# Editing a nanobody against an ABM domain-containing protein

The target, an ABM domain-containing protein: MFTRIVKMEFEKENIATFLANFELVKKKIRNFPGCTFLELYNDKNDETIFFTYSRWNDEADLENYRTSELFKKVWSETKPMFKTKAAAWSVDTLHSLK

The starting nanobody, numbered sequentially along its chain: QVQLVESGGGLVQTGGSLRLSCAASGRTFDLFIMGWFRQAPGKEREFVSSIIWSIGRTFYANSVKGRFTISRDNAKNTVYLQMNSLKAEDTAVYYCAAIDIENVVMKGTLDFQYWGQGTQVTVSS

In silico complex, binder last:
Amino acid sequence: MFTRIVKMEFEKENIATFLANFELVKKKIRNFPGCTFLELYNDKNDETIFFTYSRWNDEADLENYRTSELFKKVWSETKPMFKTKAAAWSVDTLHSLK
Amino acid sequence: QVQLVESGGGLVQTGGSLRLSCAASGRTFDLFIMGWFRQAPGKEREFVSSIIWSIGRTFYANSVKGRFTISRDNAKNTVYLQMNSLKAEDTAVYYCAAIDIENVVMKGTLDFQYWGQGTQVTVSS
Repeated sequence: MFTRIVKMEFEKENIATFLANFELVKKKIRNFPGCTFLELYNDKNDETIFFTYSRWNDEADLENYRTSELFKKVWSETKPMFKTKAAAWSVDTLHSLK
Repeated sequence: QVQLVESGGGLVQTGGSLRLSCAASGRTFDLFIMGWFRQAPGKEREFVSSIIWSIGRTFYANSVKGRFTISRDNAKNTVYLQMNSLKAEDTAVYYCAAIDIENVVMKGTLDFQYWGQGTQVTVSS
């Protein structure tokens, strides 16, 4: 099990459209085989900066998602709305505290 | 299938306040976003404010930021526009508008599908 973090920065005029698109697909992503957690964040100080935080059973499950028709549709609709190129990290949990 | 009814318009003096209401009825369970537009005589209709129903995220035109506040009441399927510090240039017919999730346009500007009949706001000096 590992965490995938994606940072996205949007043009201001695209924020509402991005949020609409996410509403349409969020449950499909969350229910994709191997996905165990999904949250979307908006930076408290810069309204244009968003993050997805997801957890996956293993890297093969994320790769299956990233090569899926679902991902291809989501990314093709989302990528043109970015102000800057998105960044992503696959990370291990070193410490987990309540 | 969504019907929108505005209320709360009227005559007010510069510096005054009004609260507009928009009640949604019909097939409202898929509402994504509701908003306010306005149109002055001889002008194009312009965006004023909007709110995403599920998360409460708000958007404002620059000309109204700090003076107008959009809010919602989920139980009543109603949005409000609190208009403070009104100016003569705020005089217009104000329209409530909505998008349900099935009518979302995936690219570019959101295309509002449902419109109310409008309510007149007149700001006099």

Every structure and binding outcome here comes from computation, with nothing measured in the lab.

## CDR2 and its neighbouring loops

What happens when the nanobody takes F59->K in CDR2 and M106->L in CDR3?

Prediction: This variant is expected to bind much worse, and the model cannot place it with confidence. F59 rested on target I15 and A16, and M106 on target N21, L24 and E77. A charged lysine plausibly suits that first, nonpolar patch poorly, though either replacement could be responsible.

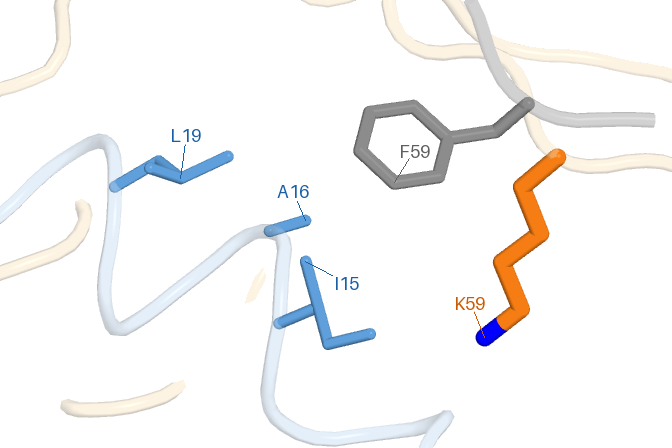
F59->K near target I15, A16 and L19, with the old side chain gray, the new one orange and target residues blue. Dashes in these pictures mark polar contacts in a single prediction; the text follows the consensus of the predictions, so the two can differ.

How does the starting design fare with F32->E, S54->Q, I101->Y and V104->I?

Prediction: It becomes a much weaker binder in the model, with no reliable pose. F32 in CDR1 covered target L19, A20 and E23, while S54 grazed E23, I101 met E23 and L24, and V104 met L24. Placing a glutamate beside the target's E23 may cause repulsion.

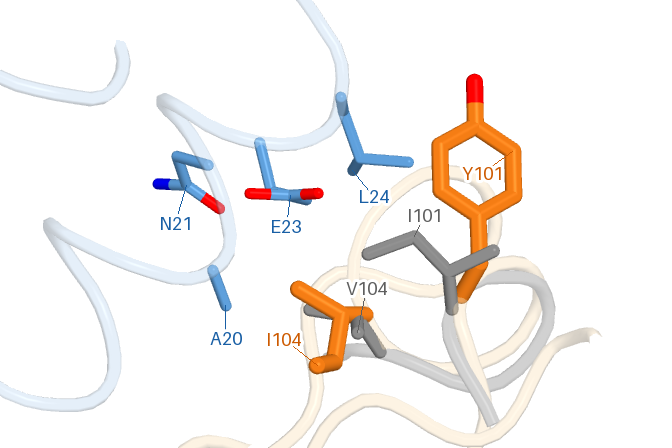
V104->I and I101->Y laid onto the earlier pose, near target A20, N21, E23 and L24.

What about I52->W with L110->N?

Prediction: The pair is predicted to impair binding severely, leaving the pose uncertain. I52 sat against target L19, and L110 against target A16. Tryptophan may be too bulky for the first spot, and asparagine too polar for the second.

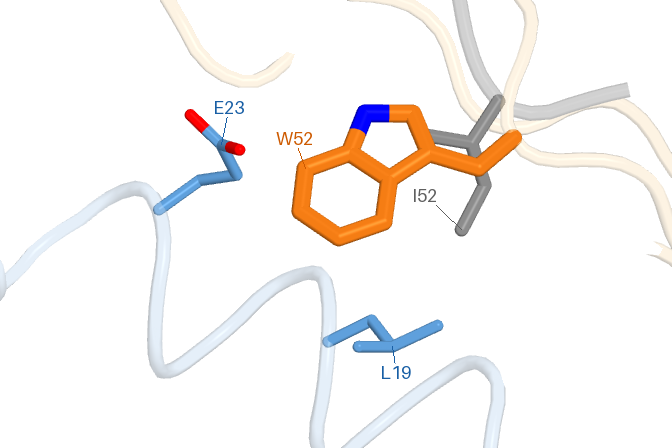
I52->W beside target L19 and E23.

## Along CDR3

What do V105->Y and M106->T do?

Prediction: Binding is predicted to be worse, and no dependable pose emerges. V105 had no lasting hold on the target, whereas M106 reached target N21, L24 and E77. The new ring or the branched threonine might disturb the loop, but the contacts cannot settle that.

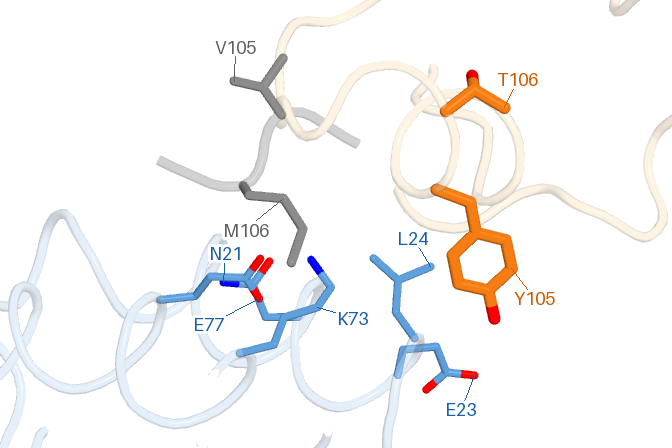
V105->Y and M106->T laid onto the earlier pose, near target N21, L24 and E77.

How does the combination of I52->D, I101->V, V104->D and M106->T turn out?

Prediction: A far weaker binder is expected, again without a trustworthy pose. I52 touched target L19, and the other three all touched target L24. Aspartates are costly to bury against leucines, which may explain the loss. The starting nanobody remains the best design so far.

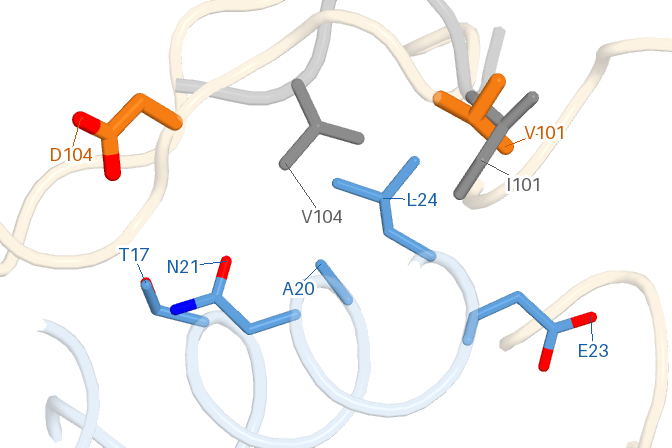
I101->V and V104->D laid onto the earlier pose, near target A20, E23 and L24.

## Around CDR2 position 57

What follows from R57->Y and L110->F?

Prediction: The variant is predicted to bind about as well, and it is not kept. R57 lay on target L19, hydrogen-bonded to N42 and formed a salt bridge with E47. Tyrosine retains the L19 and N42 interactions and trades the salt bridge for packing on target I15 and F50, possibly an even exchange. F110 meets target A16 as leucine did.

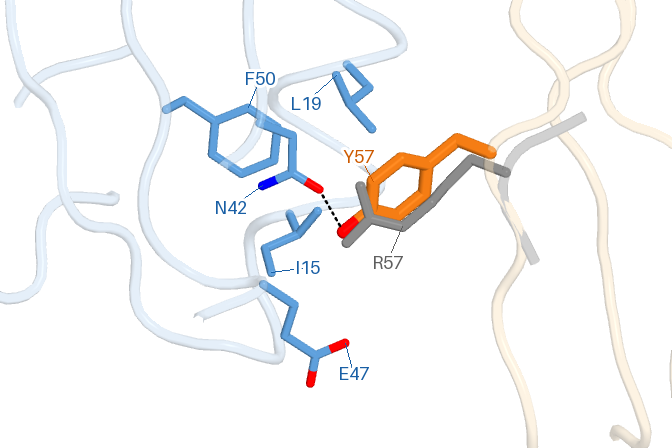
R57->Y among target I15, L19, N42, E47 and F50.

And R57->F together with V105->S?

Prediction: These are predicted to improve binding, making this the best design so far. F57 gives up arginine's polar bonds and nestles against target I15, L19, N42 and F50, a largely nonpolar site that should suit a ring. S105 brushes target T17, and the nanobody's framework K65 now lies near the like-charged target K12. Neither replacement can be credited alone.

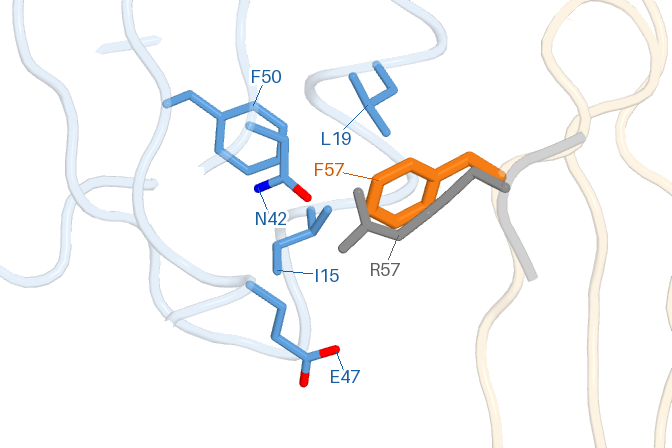
R57->F among target I15, L19, N42, E47 and F50.

Starting from that design, what do I52->W and V104->N bring?

Prediction: Much worse binding is expected, with no clear placement on the target. I52 was packed against target L19, and V104 by now against target A20. Both variants with tryptophan at 52 have fared badly, hinting at limited room, though the polar asparagine could also hurt.

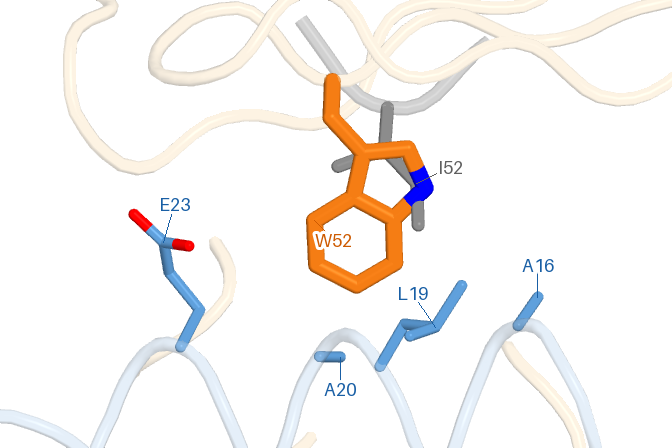
I52->W near target A16, L19, A20 and E23.

What is the effect of F57->Y with M106->G?

Prediction: This variant is predicted to bind better and becomes the best design so far. Y57 keeps target I15, L19 and N42, losing F50 but hydrogen-bonding to N42. G106 sheds methionine's packing on target N21 and E77 and only skims T17 and M81. The nanobody's L110 leaves target T17, while its G108 backbone bonds to target N14. Glycine may let CDR3 settle differently.

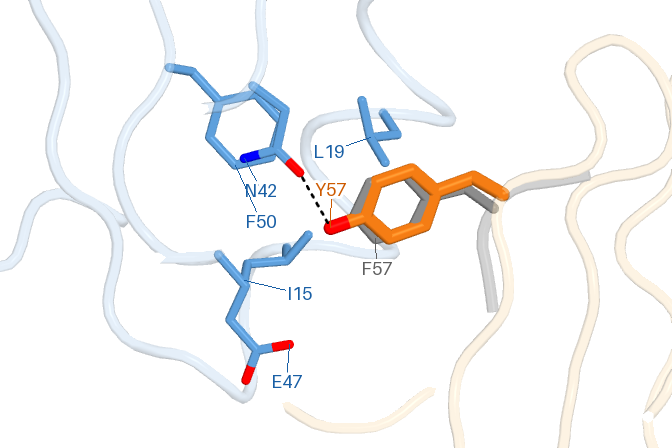
F57->Y among target I15, L19, N42, E47 and F50.

## Facing the target's helix

How do I33->F in CDR1 and K107->Y in CDR3 affect the design?

Prediction: They are predicted to impair binding greatly. Both old side chains touched the target only lightly. F33 now presses on target A16, Y107 grazes T17, and the nanobody's F32 gains A20 and E23. However, the hydrogen bonds from S54 to target E23 and from G108 to target N14 vanish, as does V104's contact with target T17. The added bulk may pry these apart.

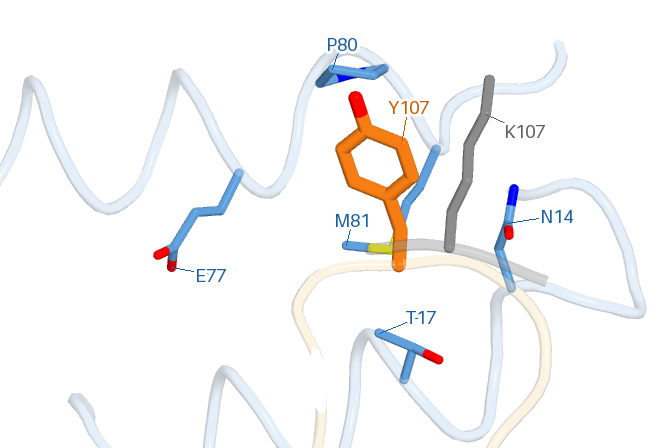
K107->Y near target N14, T17, P80 and M81.

What comes of F59->W and G106->L?

Prediction: The result is expected to be a weaker binder. The pose shifts, with L106 reaching target N21, L24, K73 and E77, and I55 reaching target L19. W59 holds target A16 but loses I15. Also gone are Y57's bond to target N42, G108's to N14, and V104's packing on T17. The new contacts apparently fail to repay these losses.

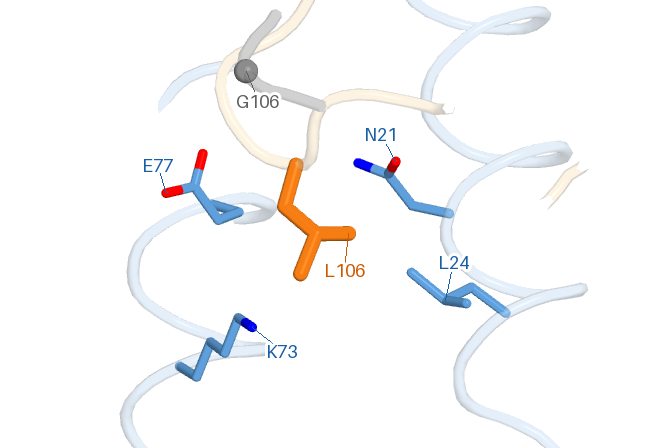
G106->L near target N21, L24, K73 and E77, with the old binder laid onto the new pose.

Where do I52->V and S54->R lead?

Prediction: The modelled binding is far worse, and the pose is unresolved. Valine shortens the side chain that met target L19. Arginine could in principle pair with target E23, but it may be too long to fit where serine made its hydrogen bond.

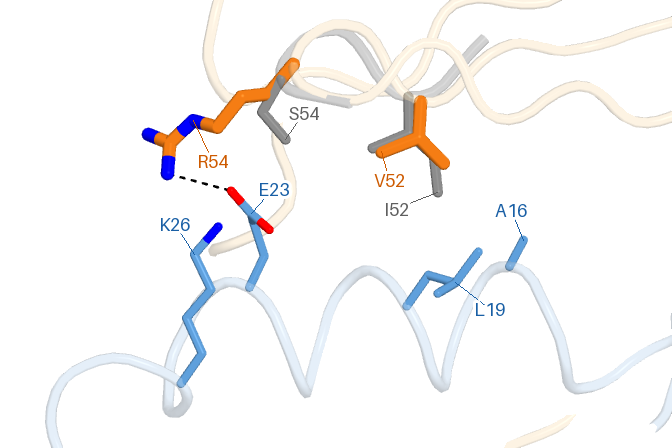
S54->R and I52->V near target L19, E23 and K26.

What about I101->M and L110->F?

Prediction: A stronger binder is expected, and it takes over as the best design so far. M101 still meets target A20, E23 and L24, and F110 still meets A16. Elsewhere, the nanobody's L31 gains target E23, E102 gains target L24, and G108 swaps its bond to target N14 for one to the backbone of E13. The benefit may come from these surrounding adjustments.

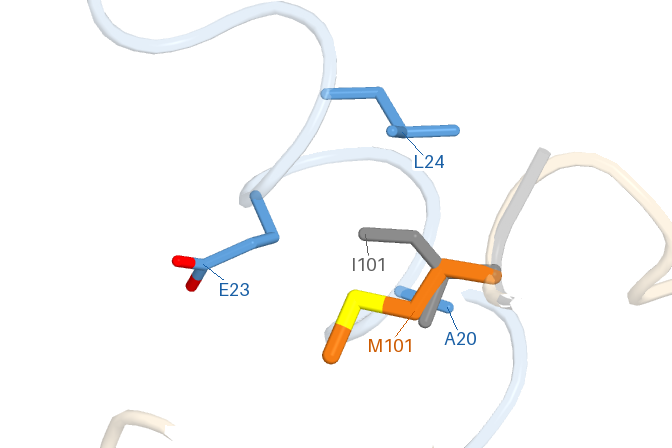
I101->M against target A20, E23 and L24.

How does this design respond to S54->Y and V104->Y?

Prediction: It is predicted to bind much worse, with no convincing pose. S54 hydrogen-bonded to target E23, and V104 fitted against target T17 and A20. Tyrosine is probably too large for at least one of these close approaches.

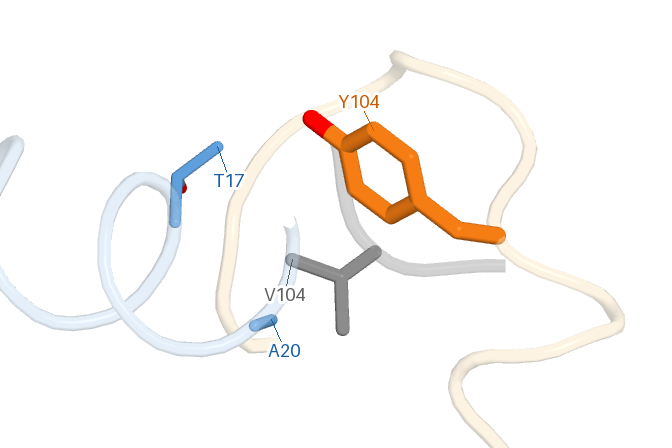
V104->Y laid onto the earlier pose, beside target T17 and A20.

## CDR1 and the loops beside it

What do L31->P and I33->H do in CDR1?

Prediction: Binding is expected to suffer heavily, and the model finds no settled pose. L31 leaned on target E23, while I33 just reached target A16 and A20. Proline restricts the backbone and histidine adds polarity, so either might unsettle the loop carrying F32.

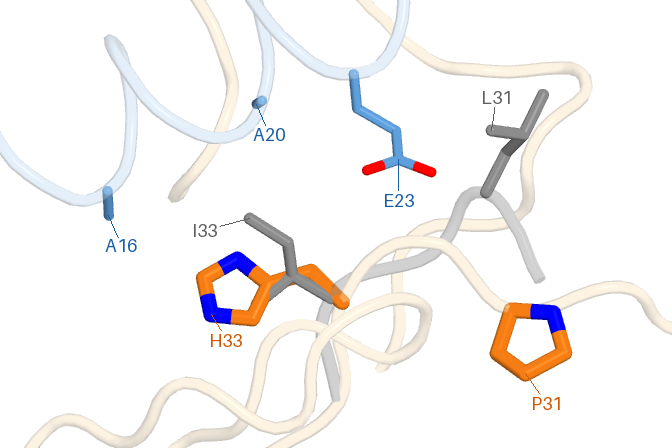
L31->P and I33->H laid onto the earlier pose, near target A16, A20 and E23.

What happens with W53->L, Y57->F, M101->I and G108->P?

Prediction: The variant is predicted to bind better, and all four are carried forward. Position 53 stays clear of the target. F57 exchanges the hydrogen bond to target N42 for renewed packing on F50, and I101 keeps methionine's partners. P108 loses the bond to target E13 and grazes N14, perhaps stiffening CDR3. The nanobody's L31 and E102 let go, but F32 gains target L19 and A20, and I55 gains L19. Better coverage of that nonpolar patch may account for the gain.

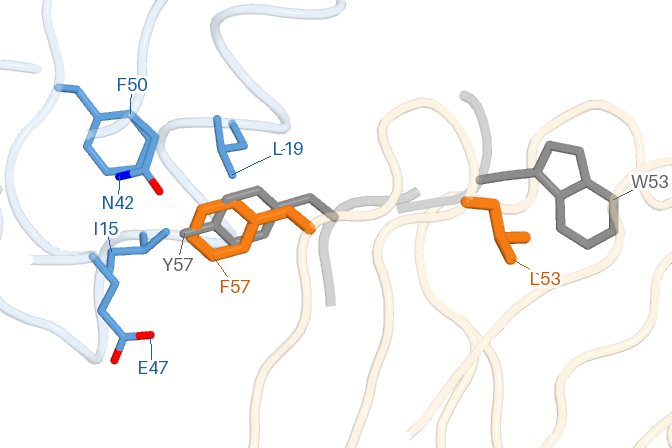
Y57->F and W53->L, shown with target I15, L19, N42 and F50.

How do F32->L and I101->V compare?

Prediction: They are expected to make a much weaker binder. L32 no longer holds target L19 and A20, whereas V101 keeps isoleucine's partners. In CDR3, S105 leaves target A20, while E102 gains L24 and the P108 backbone bonds to T17. Losing the ring at 32 looks the likelier cause.

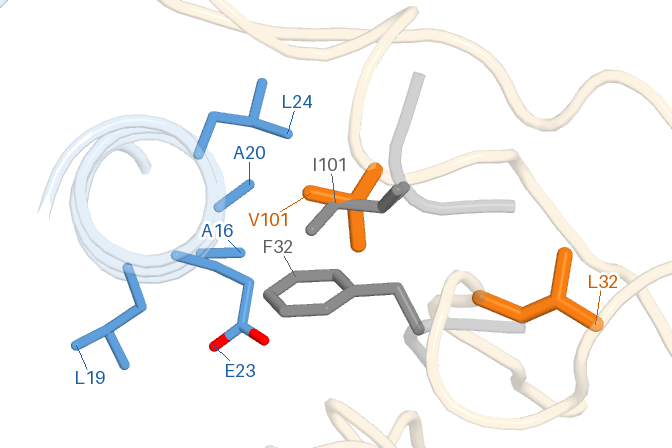
I101->V and F32->L near target L19, A20, E23 and L24.

And F32->Y with I52->M?

Prediction: This pair is predicted to impair binding sharply. Y32 stays on target A20 and hydrogen-bonds to the backbone of L19 and A20, but stops packing on L19. M52 meets target L19 as isoleucine did. A hydroxyl may be a poor substitute for nonpolar contact here, although methionine's flexibility could also cost something.

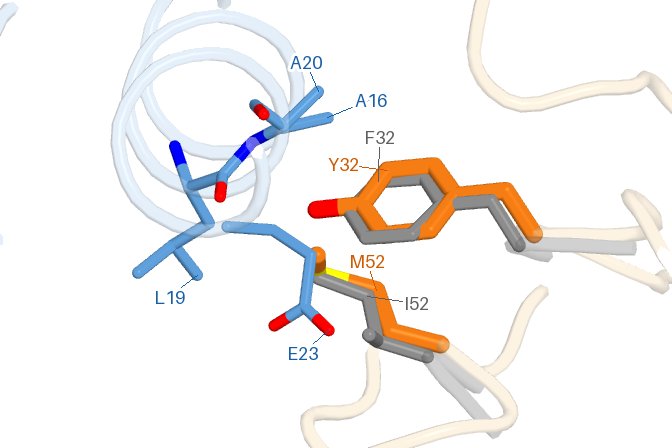
F32->Y and I52->M near target A16, L19, A20 and E23.

What results from T58->S, F59->I, V104->R and F110->I?

Prediction: Far worse binding is predicted, without a credible pose. T58 only skimmed target E47, but F59 covered target I15 and A16, F110 covered A16, and V104 sat on A20. Removing both rings and putting a long, charged side chain against an alanine probably undermines the packing.

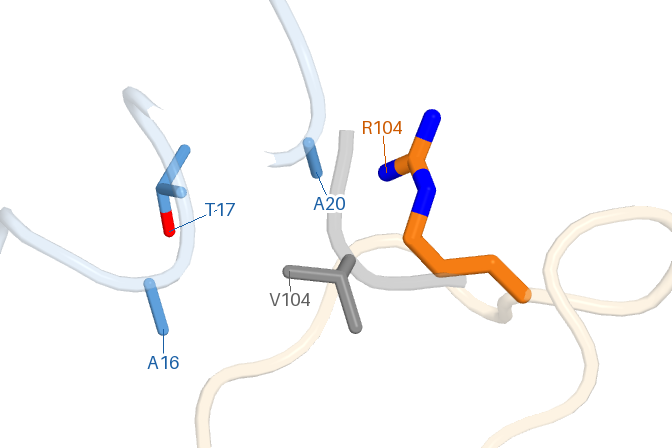
V104->R laid onto the earlier pose, near target A16, T17 and A20.

## The whole interface

The best design overall carries W53->L, R57->F, V105->S, M106->G, G108->P and L110->F. It is predicted to bind far better than the start, and its interface is modelled with confidence.

Its sequence: QVQLVESGGGLVQTGGSLRLSCAASGRTFDLFIMGWFRQAPGKEREFVSSIILSIGFTFYANSVKGRFTISRDNAKNTVYLQMNSLKAEDTAVYYCAAIDIENVSGKPTFDFQYWGQGTQVTVSS

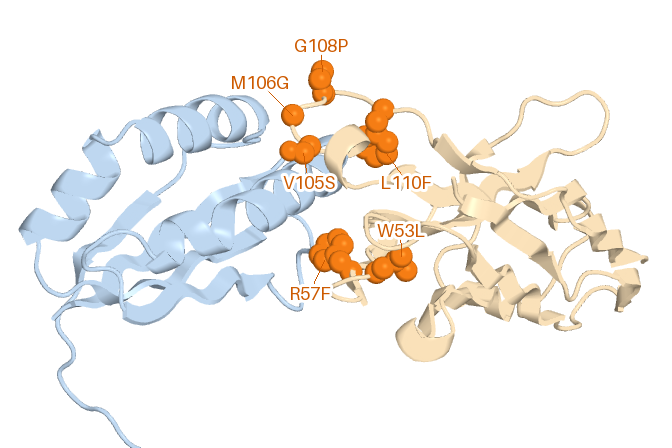
The final complex, with the target pale blue, the nanobody pale orange and side chains that differ from the start as orange spheres.

The predictions favor nonpolar coverage of the target's helix at I15, A16, L19, A20 and L24. On the nanobody, that means phenylalanine at 32 and 59, isoleucine at 52 and 55, isoleucine or methionine at 101, valine at 104, and phenylalanine or leucine at 110. Position 57 suits a phenylalanine or tyrosine ring beside target I15, L19 and N42, and the salt bridge to target E47 appears dispensable.

Small residues and backbone atoms supply the polar contacts. The nanobody's S54 bonds to target E23, S105 and the G106 backbone to target N21, and the K107 backbone to target T17.

Since replacements always came in groups, individual preferences remain inferences. Still, the predictions argue against charges on the nonpolar patch, larger side chains at 33, 52, 54 and 104, and swapping out F32 or F59.